User: The target is the UPF0250 protein COB33_01875 from a Thiotrichaceae bacterium, or possibly one domain of it. How does my starting nanobody sit on it?

Target: MSGDKTETLLAFPCEFPIKAIGKQRDDLDAIVFSIVLKHVPGLSEGAVRSRPSSKGNYCSITVTFTAISQAQIEAIYHDFKDCEHITMTL

Starting design: EVQLVESGGGLVQPGGSLRLSCVGSGRTFDIVAMGWYRQAPGQEPEFLARIIGERRAKYADSVKGRFTISRDLAKSTVYLQMDYLKPEDTAVYYCNALLASTLRYAWGQGTQVTVSS

Backbone model:
Amino acid sequence: MSGDKTETLLAFPCEFPIKAIGKQRDDLDAIVFSIVLKHVPGLSEGAVRSRPSSKGNYCSITVTFTAISQAQIEAIYHDFKDCEHITMTL
Amino acid sequence: EVQLVESGGGLVQPGGSLRLSCVGSGRTFDIVAMGWYRQAPGQEPEFLARIIGERRAKYADSVKGRFTISRDLAKSTVYLQMDYLKPEDTAVYYCNALLASTLRYAWGQGTQVTVSS
Repeated sequence: MSGDKTETLLAFPCEFPIKAIGKQRDDLDAIVFSIVLKHVPGLSEGAVRSRPSSKGNYCSITVTFTAISQAQIEAIYHDFKDCEHITMTL
Repeated sequence: EVQLVESGGGLVQPGGSLRLSCVGSGRTFDIVAMGWYRQAPGQEPEFLARIIGERRAKYADSVKGRFTISRDLAKSTVYLQMDYLKPEDTAVYYCNALLASTLRYAWGQGTQVTVSS
């Protein structure tokens, strides 16, 4: 993750597609959605896309939301890193 | 805390239908997703269906086309419509809810469904 700076490349508000990857399980999309929703009140379940890996062992969950600050995005990544079911974030 | 109570189970003939309900109470604003599982004696629990919000549903292949999950957010209730029931659908059916605050599940006590002639 980028460091904390007073300057950012993103202009807020912006549409941000955040991605989490974990081992295939039936509820990974719900878990990822719950994490993002904590930081994005009113997030619609329609914002979530799910894609299994080509081998089927992993699943990629993308949530597209309107980000209002770099701190918001970083808080979501932090919670992804703390989640045992998420192995990689982008 | 969230409590879940299932209802609608019972005895039904093969080919019949049942509609299960699961009512949430307590901190229901914390529920982000609800789902249904079943367990026959001596077997692992089997995922059946899960819904995020009111519109994002997912089904196990074994029940797709026969079972339909729906959710009424205002009533804090999830439903499972089960059609074309078979004897192998006999099990205890459990409702669960994913809690946003903890990322843990609340579970109901289960309702028995028996499909037999």

Expert: All structures and outcomes here are inferred from computer predictions, not measured, and numbering runs sequentially along each chain. The binder's CDR2 loop faces the target's acidic Asp26, Asp29 and Glu45, while CDR1 and CDR3 lie against the target helix carrying Ala30, Ile31, Phe33 and Ile35. This nanobody is the working design, the basis of each variant until one improves on it.

User: What happens on changing the binder's arginine 56 to tyrosine?

Expert: Arg56 forms a salt bridge with the target's Asp29, rests against Glu45 and Val48, and hydrogen-bonds to the Val48 backbone. The substitution brings a large predicted loss, with no reliable placement of the binder. Tyrosine probably suits this acidic patch poorly because it lacks the positive charge.

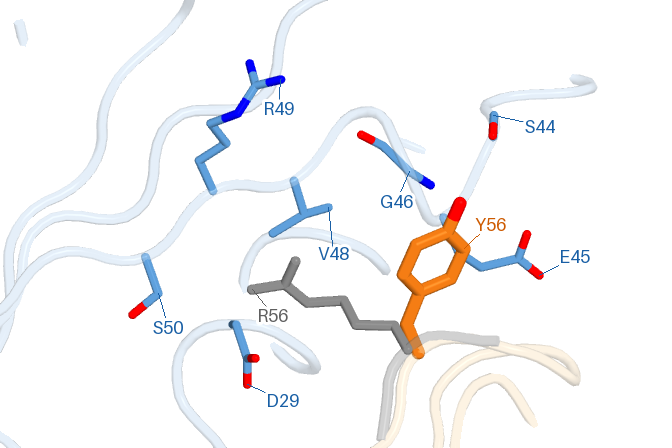
Arginine 56 to tyrosine near target Asp29, Glu45 and Val48, with the old side chain gray, the new one orange and target residues blue. The close-ups each come from a single predicted structure, whose polar contacts are dashed; the text counts only contacts that most of the models share.

User: What about valine 32 to isoleucine, arginine 50 to proline, arginine 56 to tyrosine and leucine 98 to isoleucine together?

Expert: Val32 touches the target's Phe33 and Ser34, both arginines pair with Asp29, and Leu98 covers Ala30 and Ile31. Computed binding goes down sharply, leaving the pose uncertain. Tyr56 was harmful alone, so the others' effects are hidden.

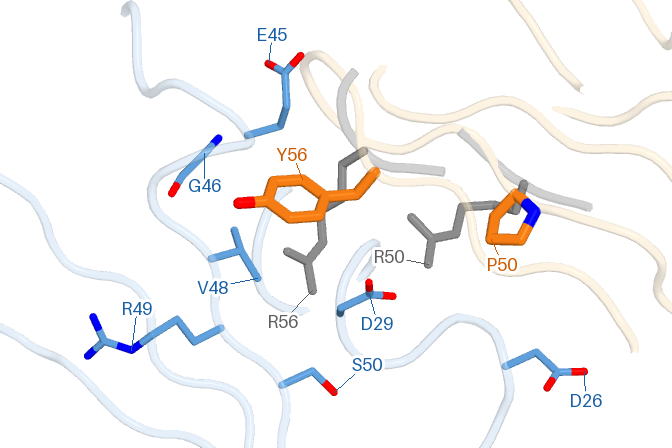
Arginine 56 to tyrosine and arginine 50 to proline, overlaid on the earlier pose near target Asp26, Asp29 and Glu45.

User: And alanine 33 to glutamate?

Expert: The binder's Ala33 just grazes the target's Ala30. The modelled interface deteriorates badly, and no dependable contacts emerge. Glutamate may be too large here, or repelled by the target's Asp27.

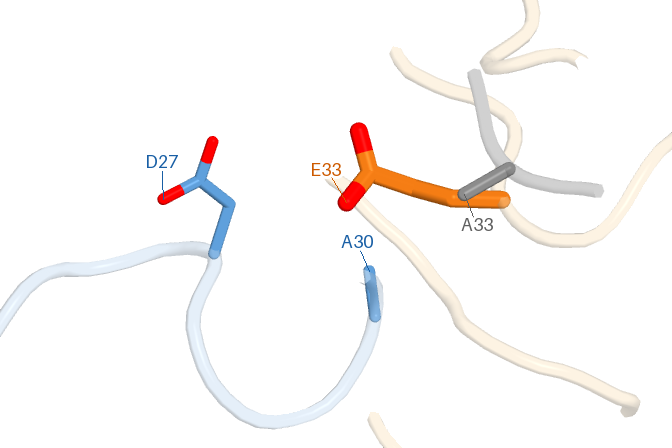
Alanine 33 to glutamate, beside target Asp27 and Ala30.

User: How does tyrosine 105 to histidine fare?

Expert: Tyr105 hydrogen-bonds to the target's Asp27. The substitution is predicted to be harmless, but offers no clear gain and is not kept. Histidine makes the same bond, which likely explains the tie.

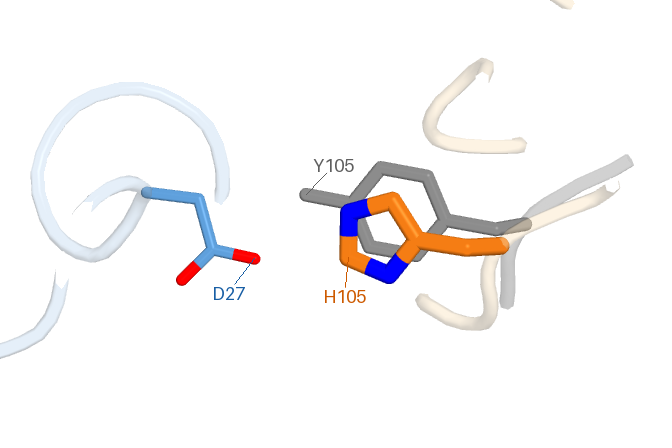
Tyrosine 105 to histidine, beside target Asp27.

User: What does alanine 100 to arginine do?

Expert: Ala100 lightly brushes the target's Ser34. Computed binding holds about level, so the working design stays. The longer arginine reaches the target's Leu37, but the binder's Val32 loses Ser34, perhaps offsetting any benefit.

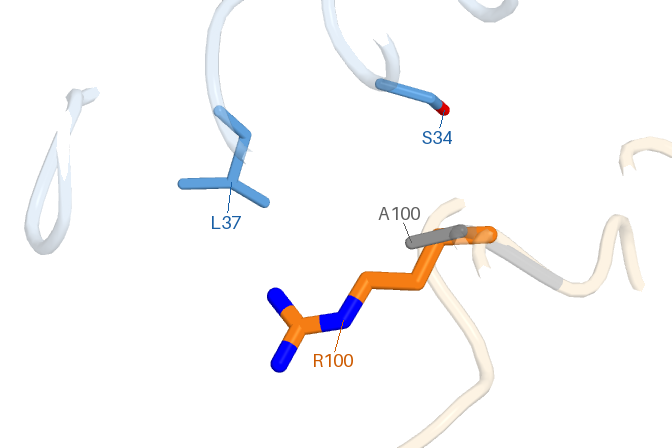
Alanine 100 to arginine, with target Ser34 and Leu37.

User: Suppose we combine arginine 50 to phenylalanine, isoleucine 52 to phenylalanine, leucine 98 to asparagine and tyrosine 105 to leucine?

Expert: Ile52 nestles among the target's Asp29, Ala30, Phe33 and Glu45, while the others contact Asp29, Ala30, Ile31 and Asp27. The predicted loss is large, with no trustworthy pose. Lost polar bonds and crowding at position 52 could both contribute.

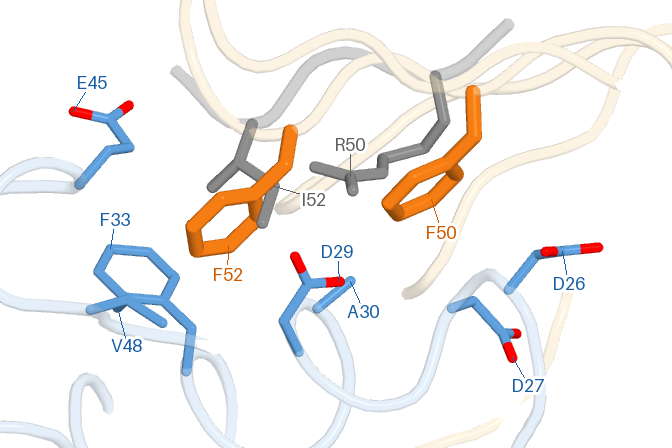
Isoleucine 52 and arginine 50, each to phenylalanine, near target Asp29, Ala30 and Phe33.

User: And isoleucine 52 to proline alone?

Expert: Ile52 spans the gap between the target's helix and Glu45. Proline is predicted to be very harmful, and its contacts cannot be read reliably. It probably fills that space poorly and may distort the CDR2 backbone.

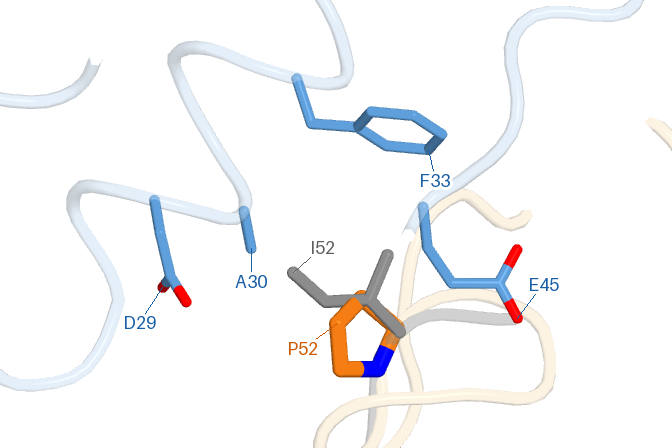
Isoleucine 52 to proline, overlaid on the earlier pose among target Asp29, Ala30, Phe33 and Glu45.

User: What about arginine 50 to lysine, isoleucine 52 to phenylalanine, leucine 98 to serine and tyrosine 105 to tryptophan?

Expert: Arg50 and Tyr105 bond to the target's Asp29 and Asp27, and Ile52 and Leu98 flank its Ala30. Computed binding falls steeply, without a settled pose. Lysine keeps the charge, so altered packing is a plausible cause, though no substitution is isolated.

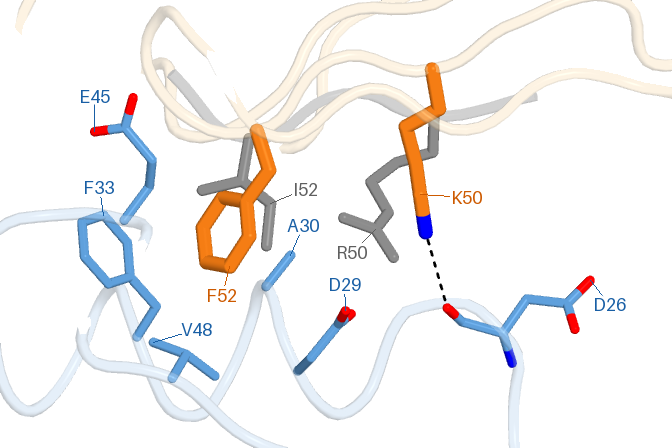
Isoleucine 52 to phenylalanine and arginine 50 to lysine, near target Asp26, Asp29 and Phe33.

User: How about isoleucine 52 to threonine, arginine 55 to alanine, leucine 98 to histidine and leucine 103 to isoleucine?

Expert: Arg55 has a backbone hydrogen bond with the target's Glu45, Leu103 leans on Ile35, and Ile52 and Leu98 cover the same helix. The modelled interface deteriorates severely, and the binder's position becomes unclear. More polar residues at 52 and 98 may weaken hydrophobic packing.

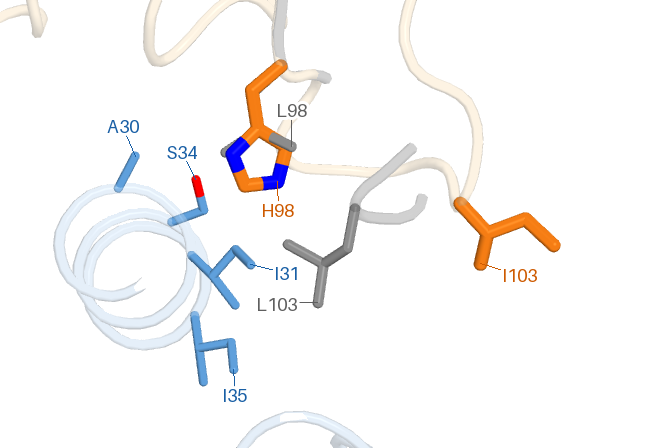
Leucine 103 to isoleucine and leucine 98 to histidine, overlaid on the earlier pose by target Ala30, Ile31 and Ile35.

User: And alanine 33 to valine, arginine 56 to tyrosine, leucine 98 to arginine and alanine 100 to histidine?

Expert: The alanines skim the target's Ala30 and Ser34, Arg56 pairs with Asp29, and Leu98 meets Ala30 and Ile31. A large predicted loss follows, with no credible pose. Tyr56 could account for it alone.

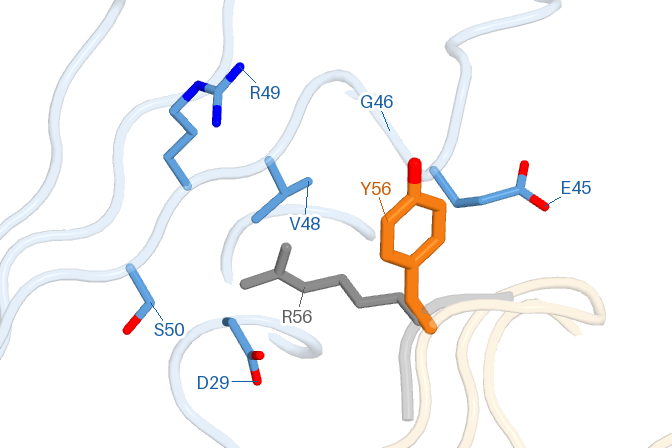
Arginine 56 to tyrosine, near target Asp29, Glu45 and Val48.

User: What does tyrosine 105 to phenylalanine do?

Expert: Tyr105 offers its hydroxyl to the target's Asp27. Computed binding goes down. Phenylalanine still touches Asp27 but makes no hydrogen bond. Since histidine kept that bond and was tolerated, the bond appears to matter.

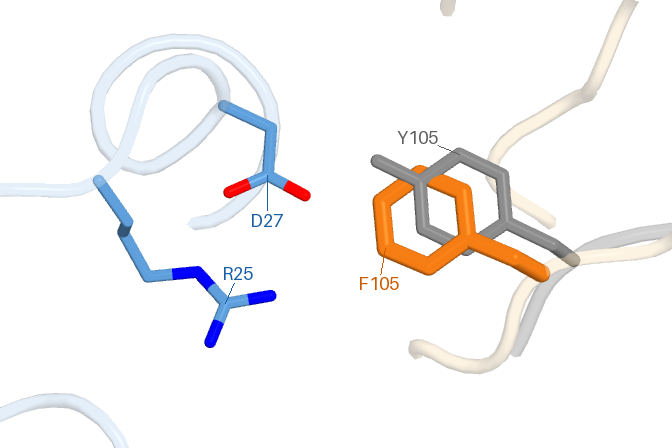
Tyrosine 105 to phenylalanine, with target Arg25 and Asp27.

User: What of isoleucine 52 to leucine, glutamate 54 to serine, arginine 55 to valine and tyrosine 105 to isoleucine?

Expert: Ile52, Glu54 and Arg55 all contact the target's Glu45, and Tyr105 bonds to Asp27. The set is predicted to be very harmful, leaving no dependable pose. Isoleucine cannot replace tyrosine's hydrogen bond, and reshaping CDR2 may add to the cost.

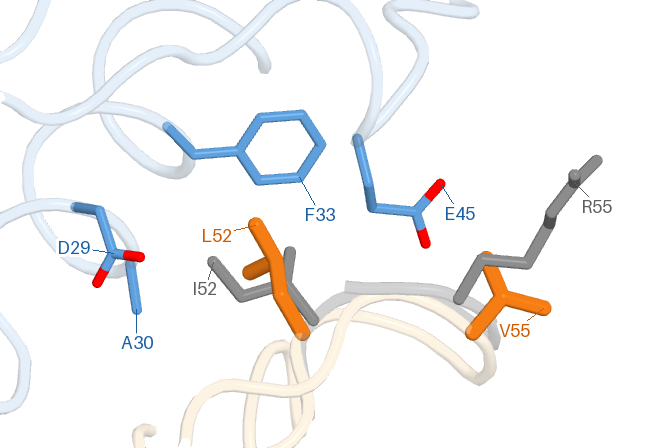
Isoleucine 52 to leucine and arginine 55 to valine, near target Asp29, Phe33 and Glu45.

User: And leucine 98 to isoleucine by itself?

Expert: Leu98 lies on the target's Ala30 and Ile31. The predicted loss is large, and the new contacts are uncertain. Isoleucine is just as hydrophobic but branches nearer the backbone, suggesting that shape matters here.

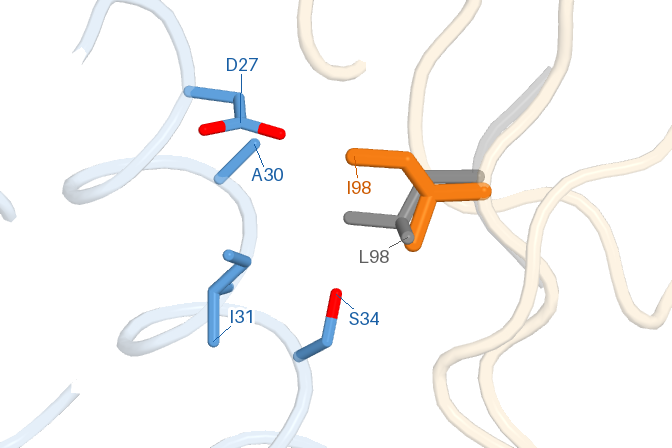
Leucine 98 to isoleucine, beside target Ala30 and Ile31.

User: How about arginine 55 to histidine, leucine 98 to phenylalanine, alanine 100 to arginine and arginine 104 to glycine?

Expert: Arg55 has its backbone bond with the target's Glu45, Leu98 and Ala100 face the helix, and Arg104 has no consistent partner. The modelled interface improves, and this becomes the working design.

His55 keeps the backbone bond and also rests against Glu45, Phe98 covers Ala30 and Ile31, and Arg100 reaches Leu37. Gly104 still makes no lasting contact. Elsewhere, the binder's Arg56 gains a hydrogen bond to the target's Ser50, while Val32 loses Ser34. Phenylalanine may suit the helix because it offers a broad surface without isoleucine's early branch. Credit cannot be assigned, though, as only Arg100 appears alone, and it is neutral there.

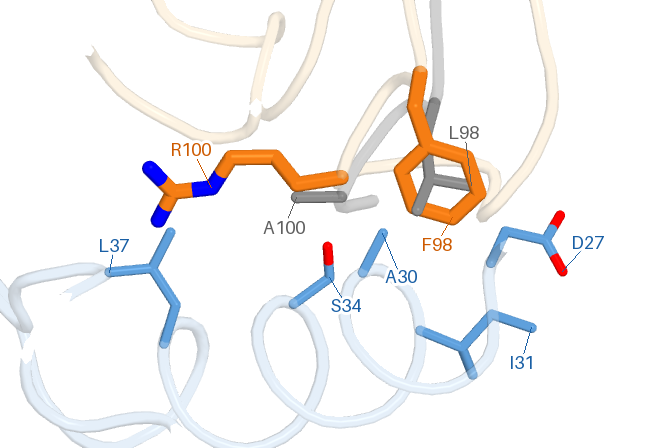
Leucine 98 to phenylalanine and alanine 100 to arginine, along target Ala30, Ile31, Ser34 and Leu37.

User: From there, what about arginine 50 to phenylalanine, glycine 53 to valine, glutamate 54 to leucine and lysine 58 to leucine?

Expert: Arg50 pairs with the target's Asp29, Gly53 grazes Glu45, Glu54 has a backbone bond with it, and Lys58 bonds to the Asp26 backbone. Computed binding drops far below the working design's, with no reliable placement. Hydrophobic replacements likely leave the acidic patch without partners.

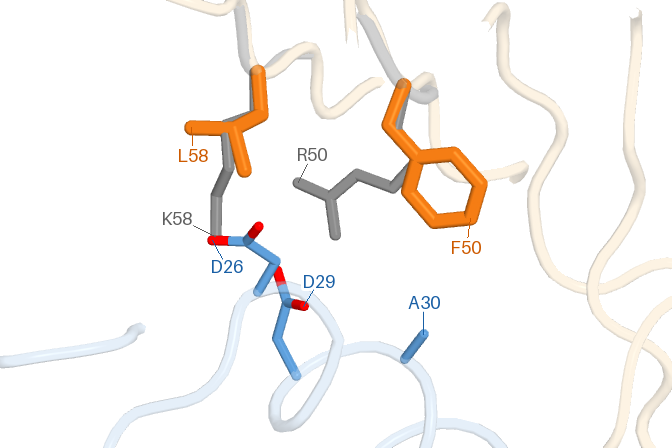
Lysine 58 to leucine and arginine 50 to phenylalanine, overlaid on the earlier pose near target Asp26, Asp29 and Ala30.

User: And tyrosine 105 to histidine in this working design?

Expert: Tyr105 still hydrogen-bonds to the target's Asp27. This time there is a predicted gain, and the substitution is kept. His105 retains the bond and also presses against Asp27. The binder's Tyr37 now touches and hydrogen-bonds to the target's Asp26, while Arg50 gives up its Asp29 salt bridge and bonds to the Asp26 backbone. The smaller ring may let this target loop settle differently alongside the earlier substitutions.

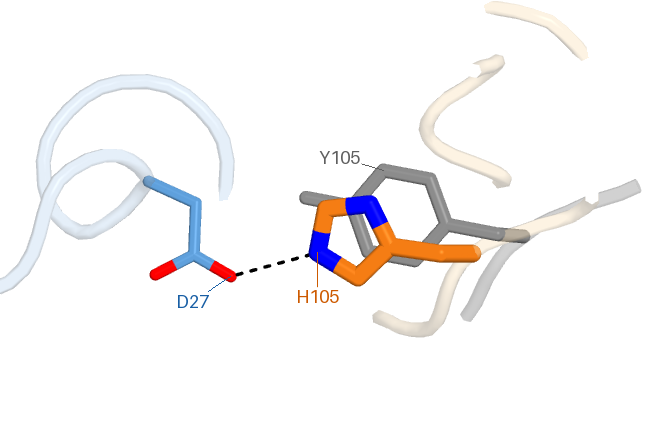
Tyrosine 105 to histidine, next to target Asp27.

User: Which design is best overall, and what does this target want?

Expert: The best carries His55, Phe98, Arg100, Gly104 and His105, for a large predicted gain over the start.

Final design: EVQLVESGGGLVQPGGSLRLSCVGSGRTFDIVAMGWYRQAPGQEPEFLARIIGEHRAKYADSVKGRFTISRDLAKSTVYLQMDYLKPEDTAVYYCNAFLRSTLGHAWGQGTQVTVSS

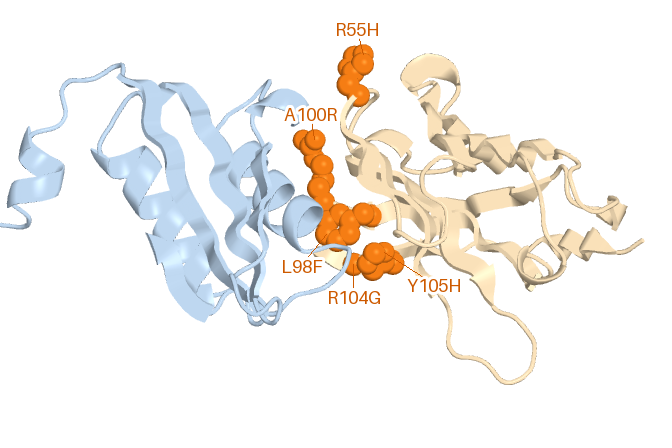
The final complex, with the target pale blue, the binder pale orange and side chains that differ from the start as orange spheres.

The predictions favor positive side chains facing the target's Asp26 and Asp29, most clearly the binder's Arg56 and probably Arg50 and Lys58. Against the helix they favor well-fitting hydrophobic residues: isoleucine at binder position 52 and phenylalanine or leucine at 98, supported by Val32 and Leu103. Position 105 does best with a ring that can hydrogen-bond to the target's Asp27, with histidine ahead only in the improved background.

They disfavor Glu33, Pro52, Tyr56, Ile98 and, less strongly, Phe105 in the binder. Polar residues at 98 and hydrophobic replacements for the charges at 50 and 58 also look unfavorable, though that evidence comes only from combined substitutions.